Side-chain swaps in an antibody Fv against a bacterial iron-sulfur subunit

The target is the iron-sulfur subunit of a bacterial ubiquinol-cytochrome c reductase, or one domain of it. Its site spans strands and loops, mixing charged side chains with small and hydrophobic ones.

Target sequence: MGLKTVVYFLPRPPKKVFVKAEELPPAGTLKVKEEFFMVRPSDGHLRILSRRCPHLGCTVNYSSGEDLFICPCHQSRFALTGAYLSGPAKKDLVKIKWEKVEGGIILEIPG

Starting antibody: VH: QVQLVQSGAEVKKPGASVKVSCKASGYFFKAHYINWVRQAPRQGLEWMGMIDPTDGDTRYAQKFKDRVTMTRDTSTSTVYMELSSLRSEDTAVYYCAREEVLRRAVSTPLYWGQGTLVTVSS VL: DIVMTQTPLSLSVTPGQPASISCRSSESLLASDGGSFLYWYLHKPGQPPQLLIYLASNRFSGVPDRFSGSGSGTDFTLKISRVEAEDVGVYYCMQNLKIPRTFGGGTKVEIK

This is the structural model for those sequences.
Amino acid sequence: MGLKTVVYFLPRPPKKVFVKAEELPPAGTLKVKEEFFMVRPSDGHLRILSRRCPHLGCTVNYSSGEDLFICPCHQSRFALTGAYLSGPAKKDLVKIKWEKVEGGIILEIPG
Amino acid sequence: QVQLVQSGAEVKKPGASVKVSCKASGYFFKAHYINWVRQAPRQGLEWMGMIDPTDGDTRYAQKFKDRVTMTRDTSTSTVYMELSSLRSEDTAVYYCAREEVLRRAVSTPLYWGQGTLVTVSS
Amino acid sequence: DIVMTQTPLSLSVTPGQPASISCRSSESLLASDGGSFLYWYLHKPGQPPQLLIYLASNRFSGVPDRFSGSGSGTDFTLKISRVEAEDVGVYYCMQNLKIPRTFGGGTKVEIK
């Protein structure tokens, strides 16, 4: 087993992400980022959901036709609240805490 | 079919607390937010707050922030609204209502409970 | 808080005649997609509120086409082209852009 294989199995560290205020979704919309969903229901309260499927870690996608989050690997389905609906995941999407700062928000993607 | 069934009417004295329940059925309980709205006699509708049933996260109207607590029990598919330090002006019908997505992330209260009359009197 | 002002406070309407209800918000309700976060509910006696119009002008499923909403930004109107007996109740506008969600004071519609 070479060095590449060892690095492949290492846990990913948590990382901090800054999102500019102008990049936040308007109320009643959502935006899809590389590692998280930003959901801002009509009430204006921003909710950040991990795109990491609880089953095997695949990146979960948004389906606008169904208004659901759907994992492409094994078709786990989640409501826009992040709640598990069906499929092998059997757990909700992780809700990521964020803090308001000057110019935007800061959040931490867990490892 | 979606149903929200609320607890029965309550009579309270000023200074007491009331806890109204709202039992949800006919859908995945954690898939939708629940709002609380009240209507005092001869008054309009007043939004009190909402709860995310997935983790119990809440948003309250500033007017009620120091006196209201909303909770949920996922094992019974029930949300609760507790209002403390009751005053006569808190006499009202209290409604729970399920938030509905009408298109991408746009949502509003749509399915309502039958209402719970809370009377606060000396 | 966004203040919602409804007029008139009440309407007494002959069956088959039109009705018009105005709603004004203290702040713009426009979202980035051009829609206004303005909603109309009907509260009939003995029933919980029911949704009629969302995003200022969209009829909710099952709402008769005699109901129409219009307006943008701060000034909005609900029209009933021909009032029927089943339309009796109190009509509320609600803004859904900011917390707290706020309702207008209501417009009671009754039959003459």

All structures and binding effects described here, however plausible, are computed predictions rather than measurements. Antibody residues are labelled heavy or light and numbered sequentially along each chain. Each mutant is compared with the parent sequence, meaning the best design up to that point.

The first mutant combines heavy K30T and heavy V106A. Heavy K30, in CDR-H1, forms a salt bridge with target D92 and a backbone hydrogen bond to target T81, while heavy V106, in CDR-H3, grazes target G28. This mutant is predicted to perform far worse than the parent sequence. No reliable binding geometry emerges. Threonine cannot supply the charge that pairs with the aspartate, a likely cost, although either swap could be responsible.

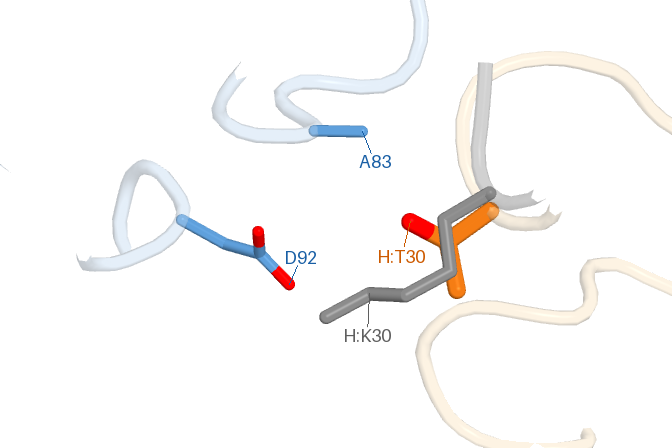
Heavy K30T overlaid on the parent pose, with the old side chain gray, the new one orange and target A83 and D92 blue. These views use one predicted model apiece and draw its polar contacts as dashes; a bond that most other predictions lack is treated as absent in the text.

Heavy Y33T is paired with heavy V106P. The CDR-H1 tyrosine rests against target P41, R47 and T81 and hydrogen-bonds to that arginine; the valine lies at the edge of target G28. Under these swaps, predicted affinity falls sharply. The antibody's placement becomes uncertain. Threonine may be too small to replace the ring's packing, or proline may distort CDR-H3.

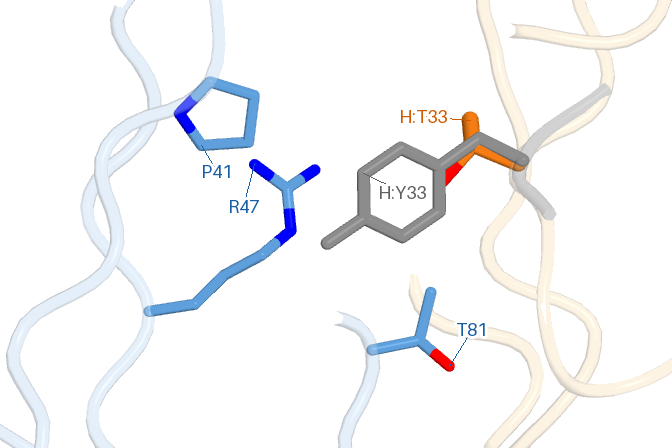
Heavy Y33T overlaid on the parent pose, beside target P41, R47 and T81.

Heavy S107G and light F37Y both alter neighbours of target S42. Heavy S107 makes a backbone hydrogen bond to it, and light F37, in CDR-L1, lies across target A27, G28 and S42. The computed result is a large loss in affinity, with no dependable pose. Glycine may loosen CDR-H3, and the added tyrosine hydroxyl may not fit against these small residues.

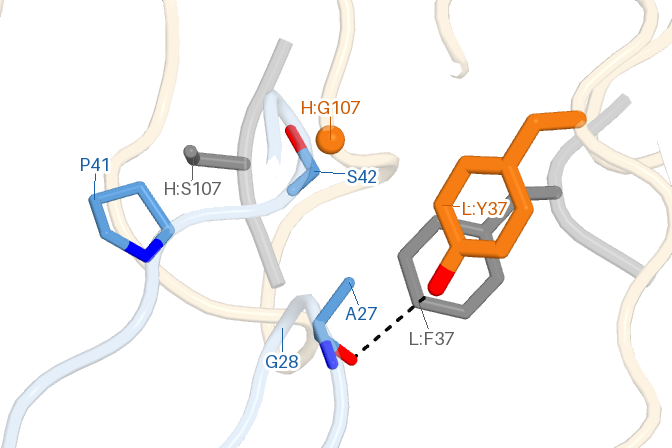
Light F37Y and heavy S107G with target A27, G28, P41 and S42.

Heavy A105W enlarges a CDR-H3 alanine that sits against target T29. The mutant is expected to bind far more weakly than the parent sequence. Its complex cannot be modelled with confidence. Because the swap is made alone, the loss belongs to this position, probably because an indole ring cannot fit where a methyl group does.

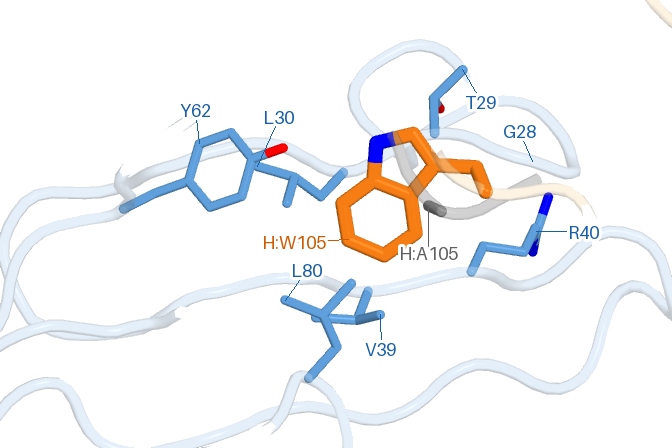
Heavy A105W among target G28, T29, L30, V39, R40, Y62 and L80.

Heavy H32W comes with heavy A105M, replacing a CDR-H1 histidine that brushes target T81 and the alanine against target T29. With these swaps, modelled affinity drops steeply. No settled pose is found. Even flexible methionine may be too long for heavy position 105, though the tryptophan could also interfere.

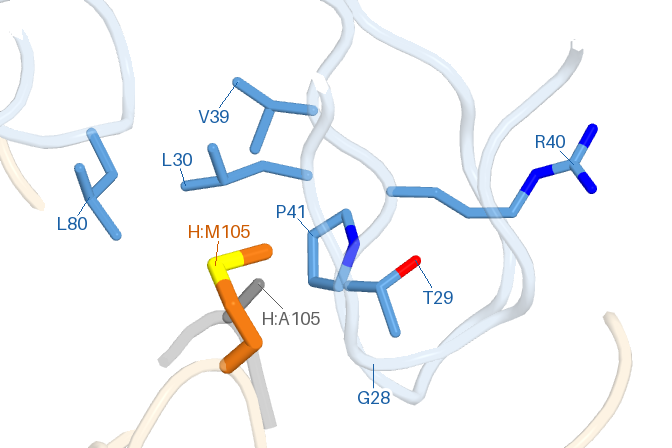
Heavy A105M near target G28, T29, L30, V39 and L80.

Heavy R104Y and light R101T each remove an arginine. Heavy R104 lightly contacts target G28, T29, Y62 and D67, and light R101, in CDR-L3, skims target S42 and D43. The prediction is a large loss in affinity, and the new contacts are unresolved. Both arginines lie near aspartates, so they may provide more electrostatic attraction than their faint contacts suggest.

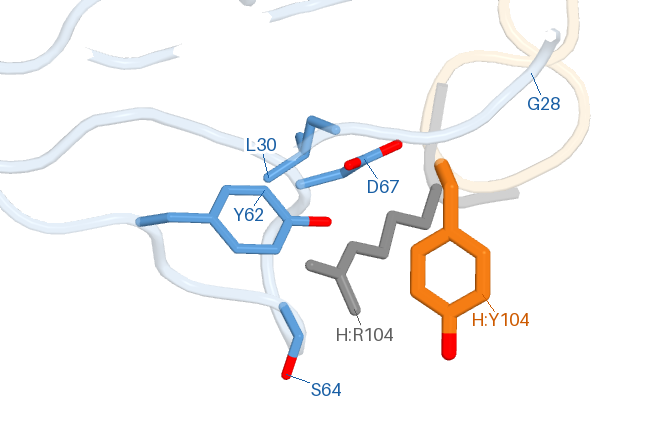
Heavy R104Y with target G28, L30, Y62, S64 and D67.

Heavy R103S shortens a CDR-H3 arginine that just reaches target D67. This mutant is predicted to perform worse than the parent sequence. Serine keeps a marginal contact with that aspartate, and light N96 gains a main-chain hydrogen bond with target D43. These contacts do not explain the decline, though removing a positive charge near an acidic residue might.

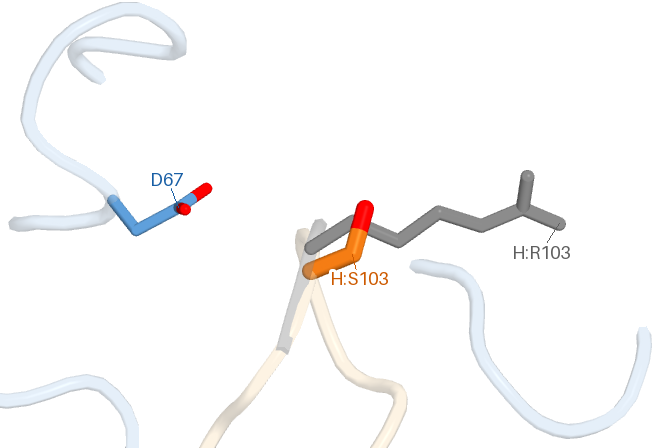
Heavy R103S beside target D67.

Heavy D55E is combined with heavy S107H. The CDR-H2 aspartate forms a salt bridge with target K95, and the serine has its backbone hydrogen bond to target S42. Under this pair, computed affinity moves far downward. The binding mode is left undefined. Since glutamate preserves the charge, crowding by histidine is a plausible cause, but neither swap is tested alone.

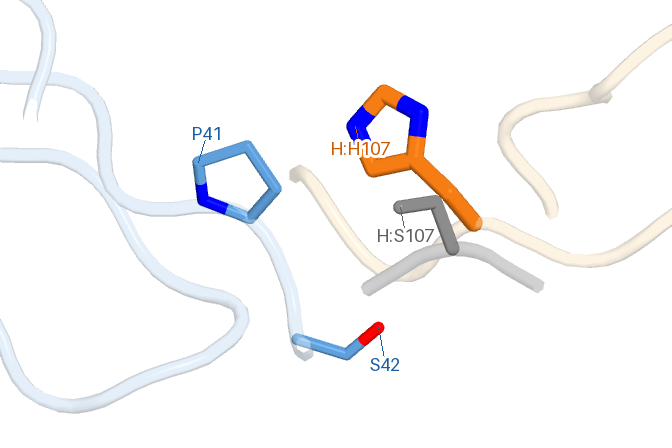
Heavy S107H beside target P41 and S42.

Heavy A105F puts a phenyl ring on the alanine that meets target T29. The modelled outcome is a large loss in affinity, again without a trustworthy pose. Taken with the tryptophan and methionine mutants, this suggests that CDR-H3 approaches the target strand too closely to admit a large side chain here.

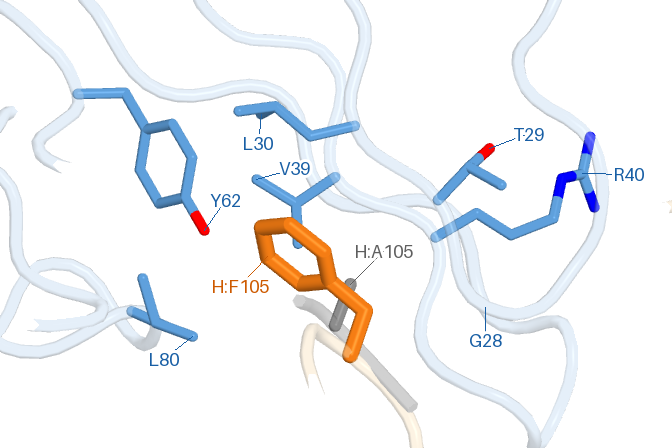
Heavy A105F among target G28, T29, L30, V39, R40, Y62 and L80.

Light I99Y replaces a CDR-L3 isoleucine resting on target D43. The mutant is predicted to perform about on par with the parent sequence and is not kept. Tyrosine lies against target G44 and H45 and hydrogen-bonds to the histidine, which heavy Y33 and M50 now also contact. Heavy R59 shifts its hydrogen bond from target H45 to the backbone of target G44. Meanwhile, heavy Y33 loses its packing against target R47, and heavy D52 its salt bridge with target K95, so gains and losses appear to cancel.

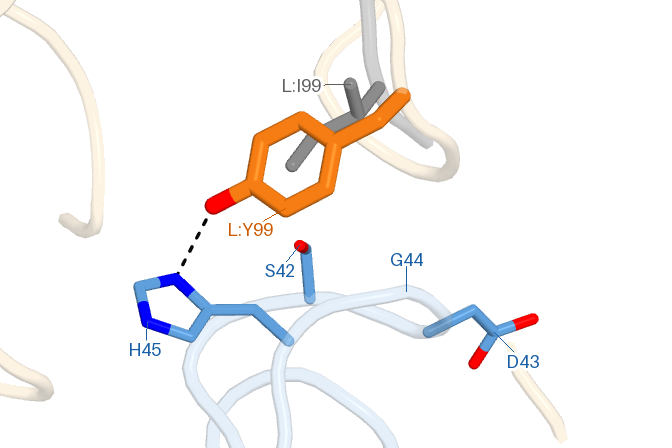
Light I99Y with target S42, D43, G44 and H45.

Heavy R104F accompanies light N96H. The arginine sits loosely by target G28, T29, Y62 and D67, and the CDR-L3 asparagine by target S42 and D43. Under these swaps, expected affinity declines steeply. No convincing complex results. This again hints that an aromatic ring cannot stand in for heavy R104, although histidine could equally disturb the fit around target S42.

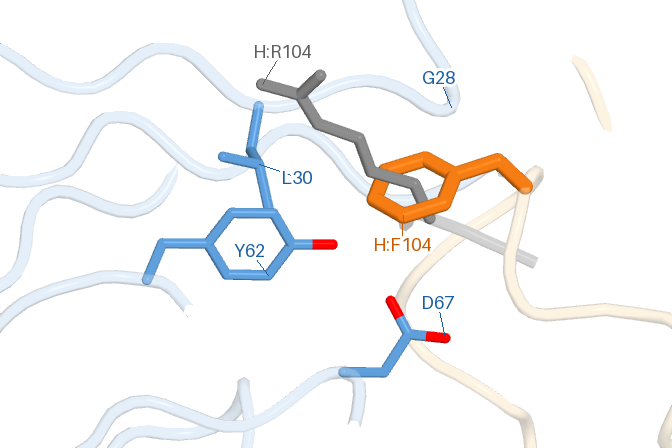
Heavy R104F overlaid on the parent pose, with target G28, L30, Y62 and D67.

Heavy F28T is made with light L97K. The CDR-H1 phenylalanine leans on target L85, and the CDR-L3 leucine grazes target A27, S42, D43 and G44. The computed result is a large gain in affinity, and this mutant becomes the parent sequence. Threonine still meets target L85, while lysine lightly contacts target S42 and D43. Light N96 gains a backbone hydrogen bond to target S42 as heavy S107 loses its own, and heavy D57 loses its salt bridge with target K95. Lysine may complement the nearby aspartate, and threonine may preserve packing with less bulk, but their contributions cannot be separated.

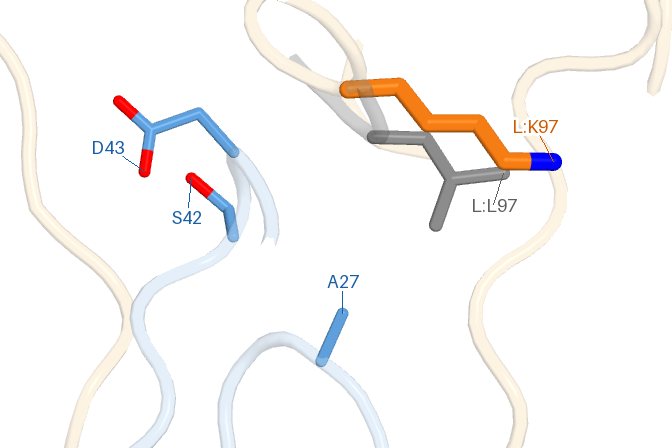
Light L97K near target A27, S42 and D43.

Heavy D55I and light F37Y change the aspartate paired with target K95 and the ring covering target A27, G28 and S42. This mutant is predicted to perform far worse than the new parent sequence. Its orientation on the target is uncertain. Both mutants carrying light F37Y fare badly, which casts suspicion on the hydroxyl, although the removed salt bridge may also matter.

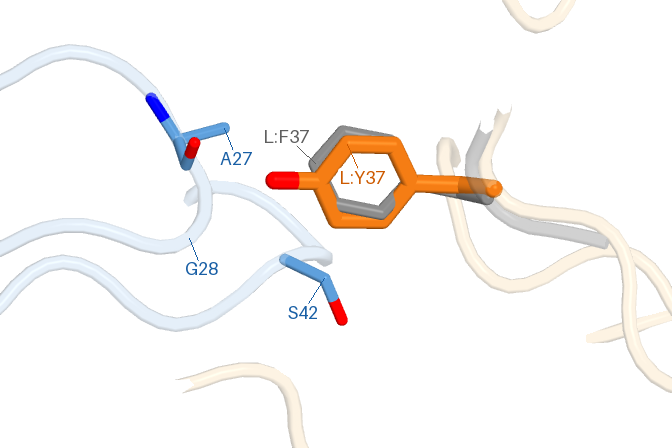
Light F37Y overlaid on the parent pose, with target A27, G28 and S42.

Light Y39A truncates a CDR-L1 tyrosine in slight contact with target S42. Under this swap, predicted affinity moves downward. Alanine makes no lasting contact with the target. Because the original contact is so light, the ring may serve mainly to support the neighbouring antibody loops.

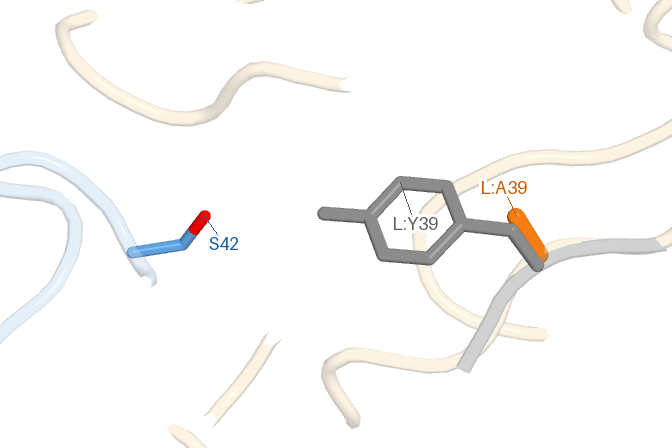
Light Y39A near target S42.

Heavy D55F is joined by heavy L110V. The aspartate pairs with target K95, whereas the CDR-H3 leucine has no persistent target contact. The modelled outcome is a gain in affinity, and both swaps enter the parent sequence. Phenylalanine lies against target L49 and K95, and valine stays off the interface. Heavy T54 gains a hydrogen bond to target T81 and packing against target A83 and D92. Lost are the heavy D52 salt bridge to target K95, the heavy R59 hydrogen bond to target H45 and the heavy V101 packing against target L80. Nonpolar contact with the target's leucine and lysine may outweigh these losses, though valine could act indirectly.

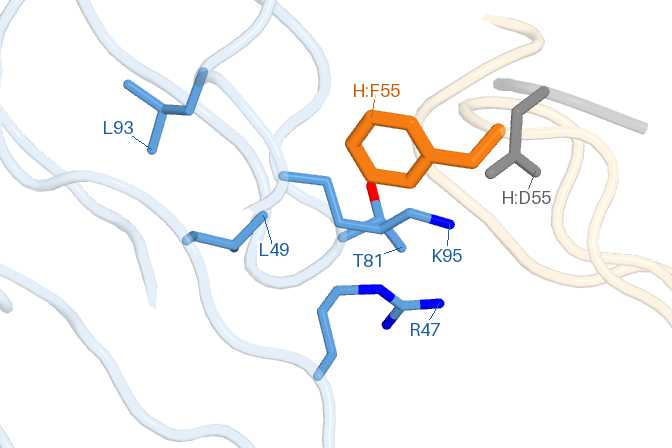
Heavy D55F with target R47, L49, T81, L93 and K95.

Heavy F55D and heavy R103S replace the ring against target L49 and K95 and the arginine bordering target G28 and D67. The mutant is expected to bind about as well as the parent sequence, which is retained. Heavy D55 and D52 regain salt bridges with target K95, while heavy D57, whose bridge comes and goes between models, loses it. Heavy T54 gives up its hydrogen bond to target T81 and its packing against target D92. Charge pairing may thus substitute for ring packing. The contacts do not explain why heavy R103S, unfavorable alone, carries no evident cost here.

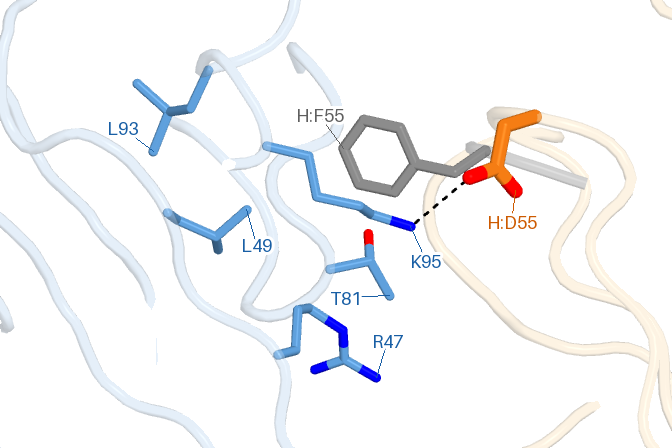
Heavy F55D with target R47, L49, T81, L93 and K95.

Heavy Y33I replaces the tyrosine that now hydrogen-bonds to target R47 and rests against target R47 and T81. Under this swap, computed affinity moves upward, and the mutant becomes the parent sequence. Isoleucine only brushes the arginine, while heavy D52 gains packing against target T81. A smaller hydrophobic side chain may let CDR-H2 settle closer. The earlier threonine may have been too small or polar, or its accompanying proline may have caused that loss.

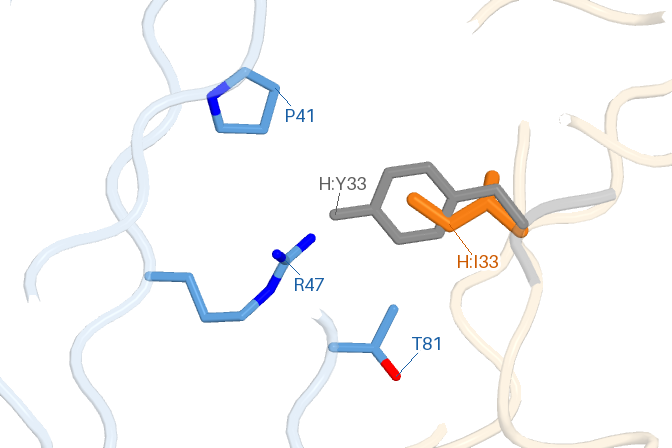
Heavy Y33I beside target P41, R47 and T81.

The best design overall carries heavy F28T, Y33I, D55F and L110V with light L97K. It is predicted to bind far better than the starting antibody, and its interface is modelled with confidence.

Final antibody: VH: QVQLVQSGAEVKKPGASVKVSCKASGYTFKAHIINWVRQAPRQGLEWMGMIDPTFGDTRYAQKFKDRVTMTRDTSTSTVYMELSSLRSEDTAVYYCAREEVLRRAVSTPVYWGQGTLVTVSS VL: DIVMTQTPLSLSVTPGQPASISCRSSESLLASDGGSFLYWYLHKPGQPPQLLIYLASNRFSGVPDRFSGSGSGTDFTLKISRVEAEDVGVYYCMQNKKIPRTFGGGTKVEIK

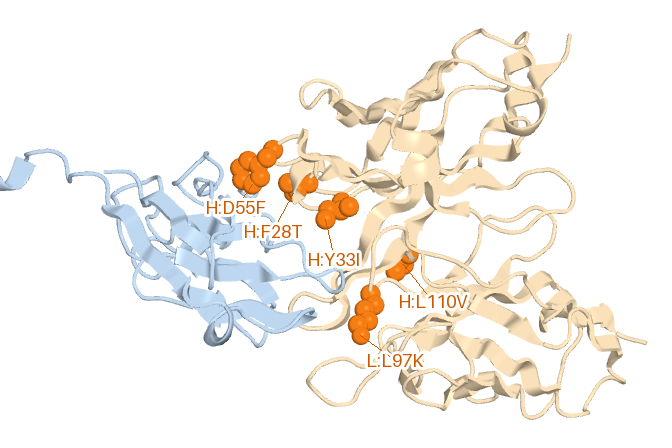
The final complex, with the target pale blue, the antibody pale orange and side chains that differ from the start as orange spheres.

The predictions favor a binder that matches the site's charges and fits closely over its small residues. In the final model, heavy K30 pairs with target D92, heavy D52 with target R47, heavy D57 with target K95 and heavy R59 with target D43. Heavy V101, R104, A105 and V106 together cover target G28, T29 and D67, with a small residue preferred at heavy 105 and arginine apparently suited to heavy 103 and 104. Light F37 supplies a nonpolar ring over target A27, G28 and S42, light N96 hydrogen-bonds to target S42, and light I99 rests on target D43, although tyrosine is tolerated there.

Near target R47 and T81, the predictions favor isoleucine over tyrosine at heavy 33, alongside a hydrogen bond from heavy T54. Threonine at heavy 28 and lysine at light 97 are favored as a pair, while heavy 55 appears able to meet target K95 with either phenylalanine or aspartate. The clearest things to avoid are bulk at heavy 105 and truncation of light Y39. Evidence from paired swaps also argues, less firmly, against a hydroxyl on light F37, aromatic rings at heavy 104, and replacing heavy K30, heavy S107 or light R101.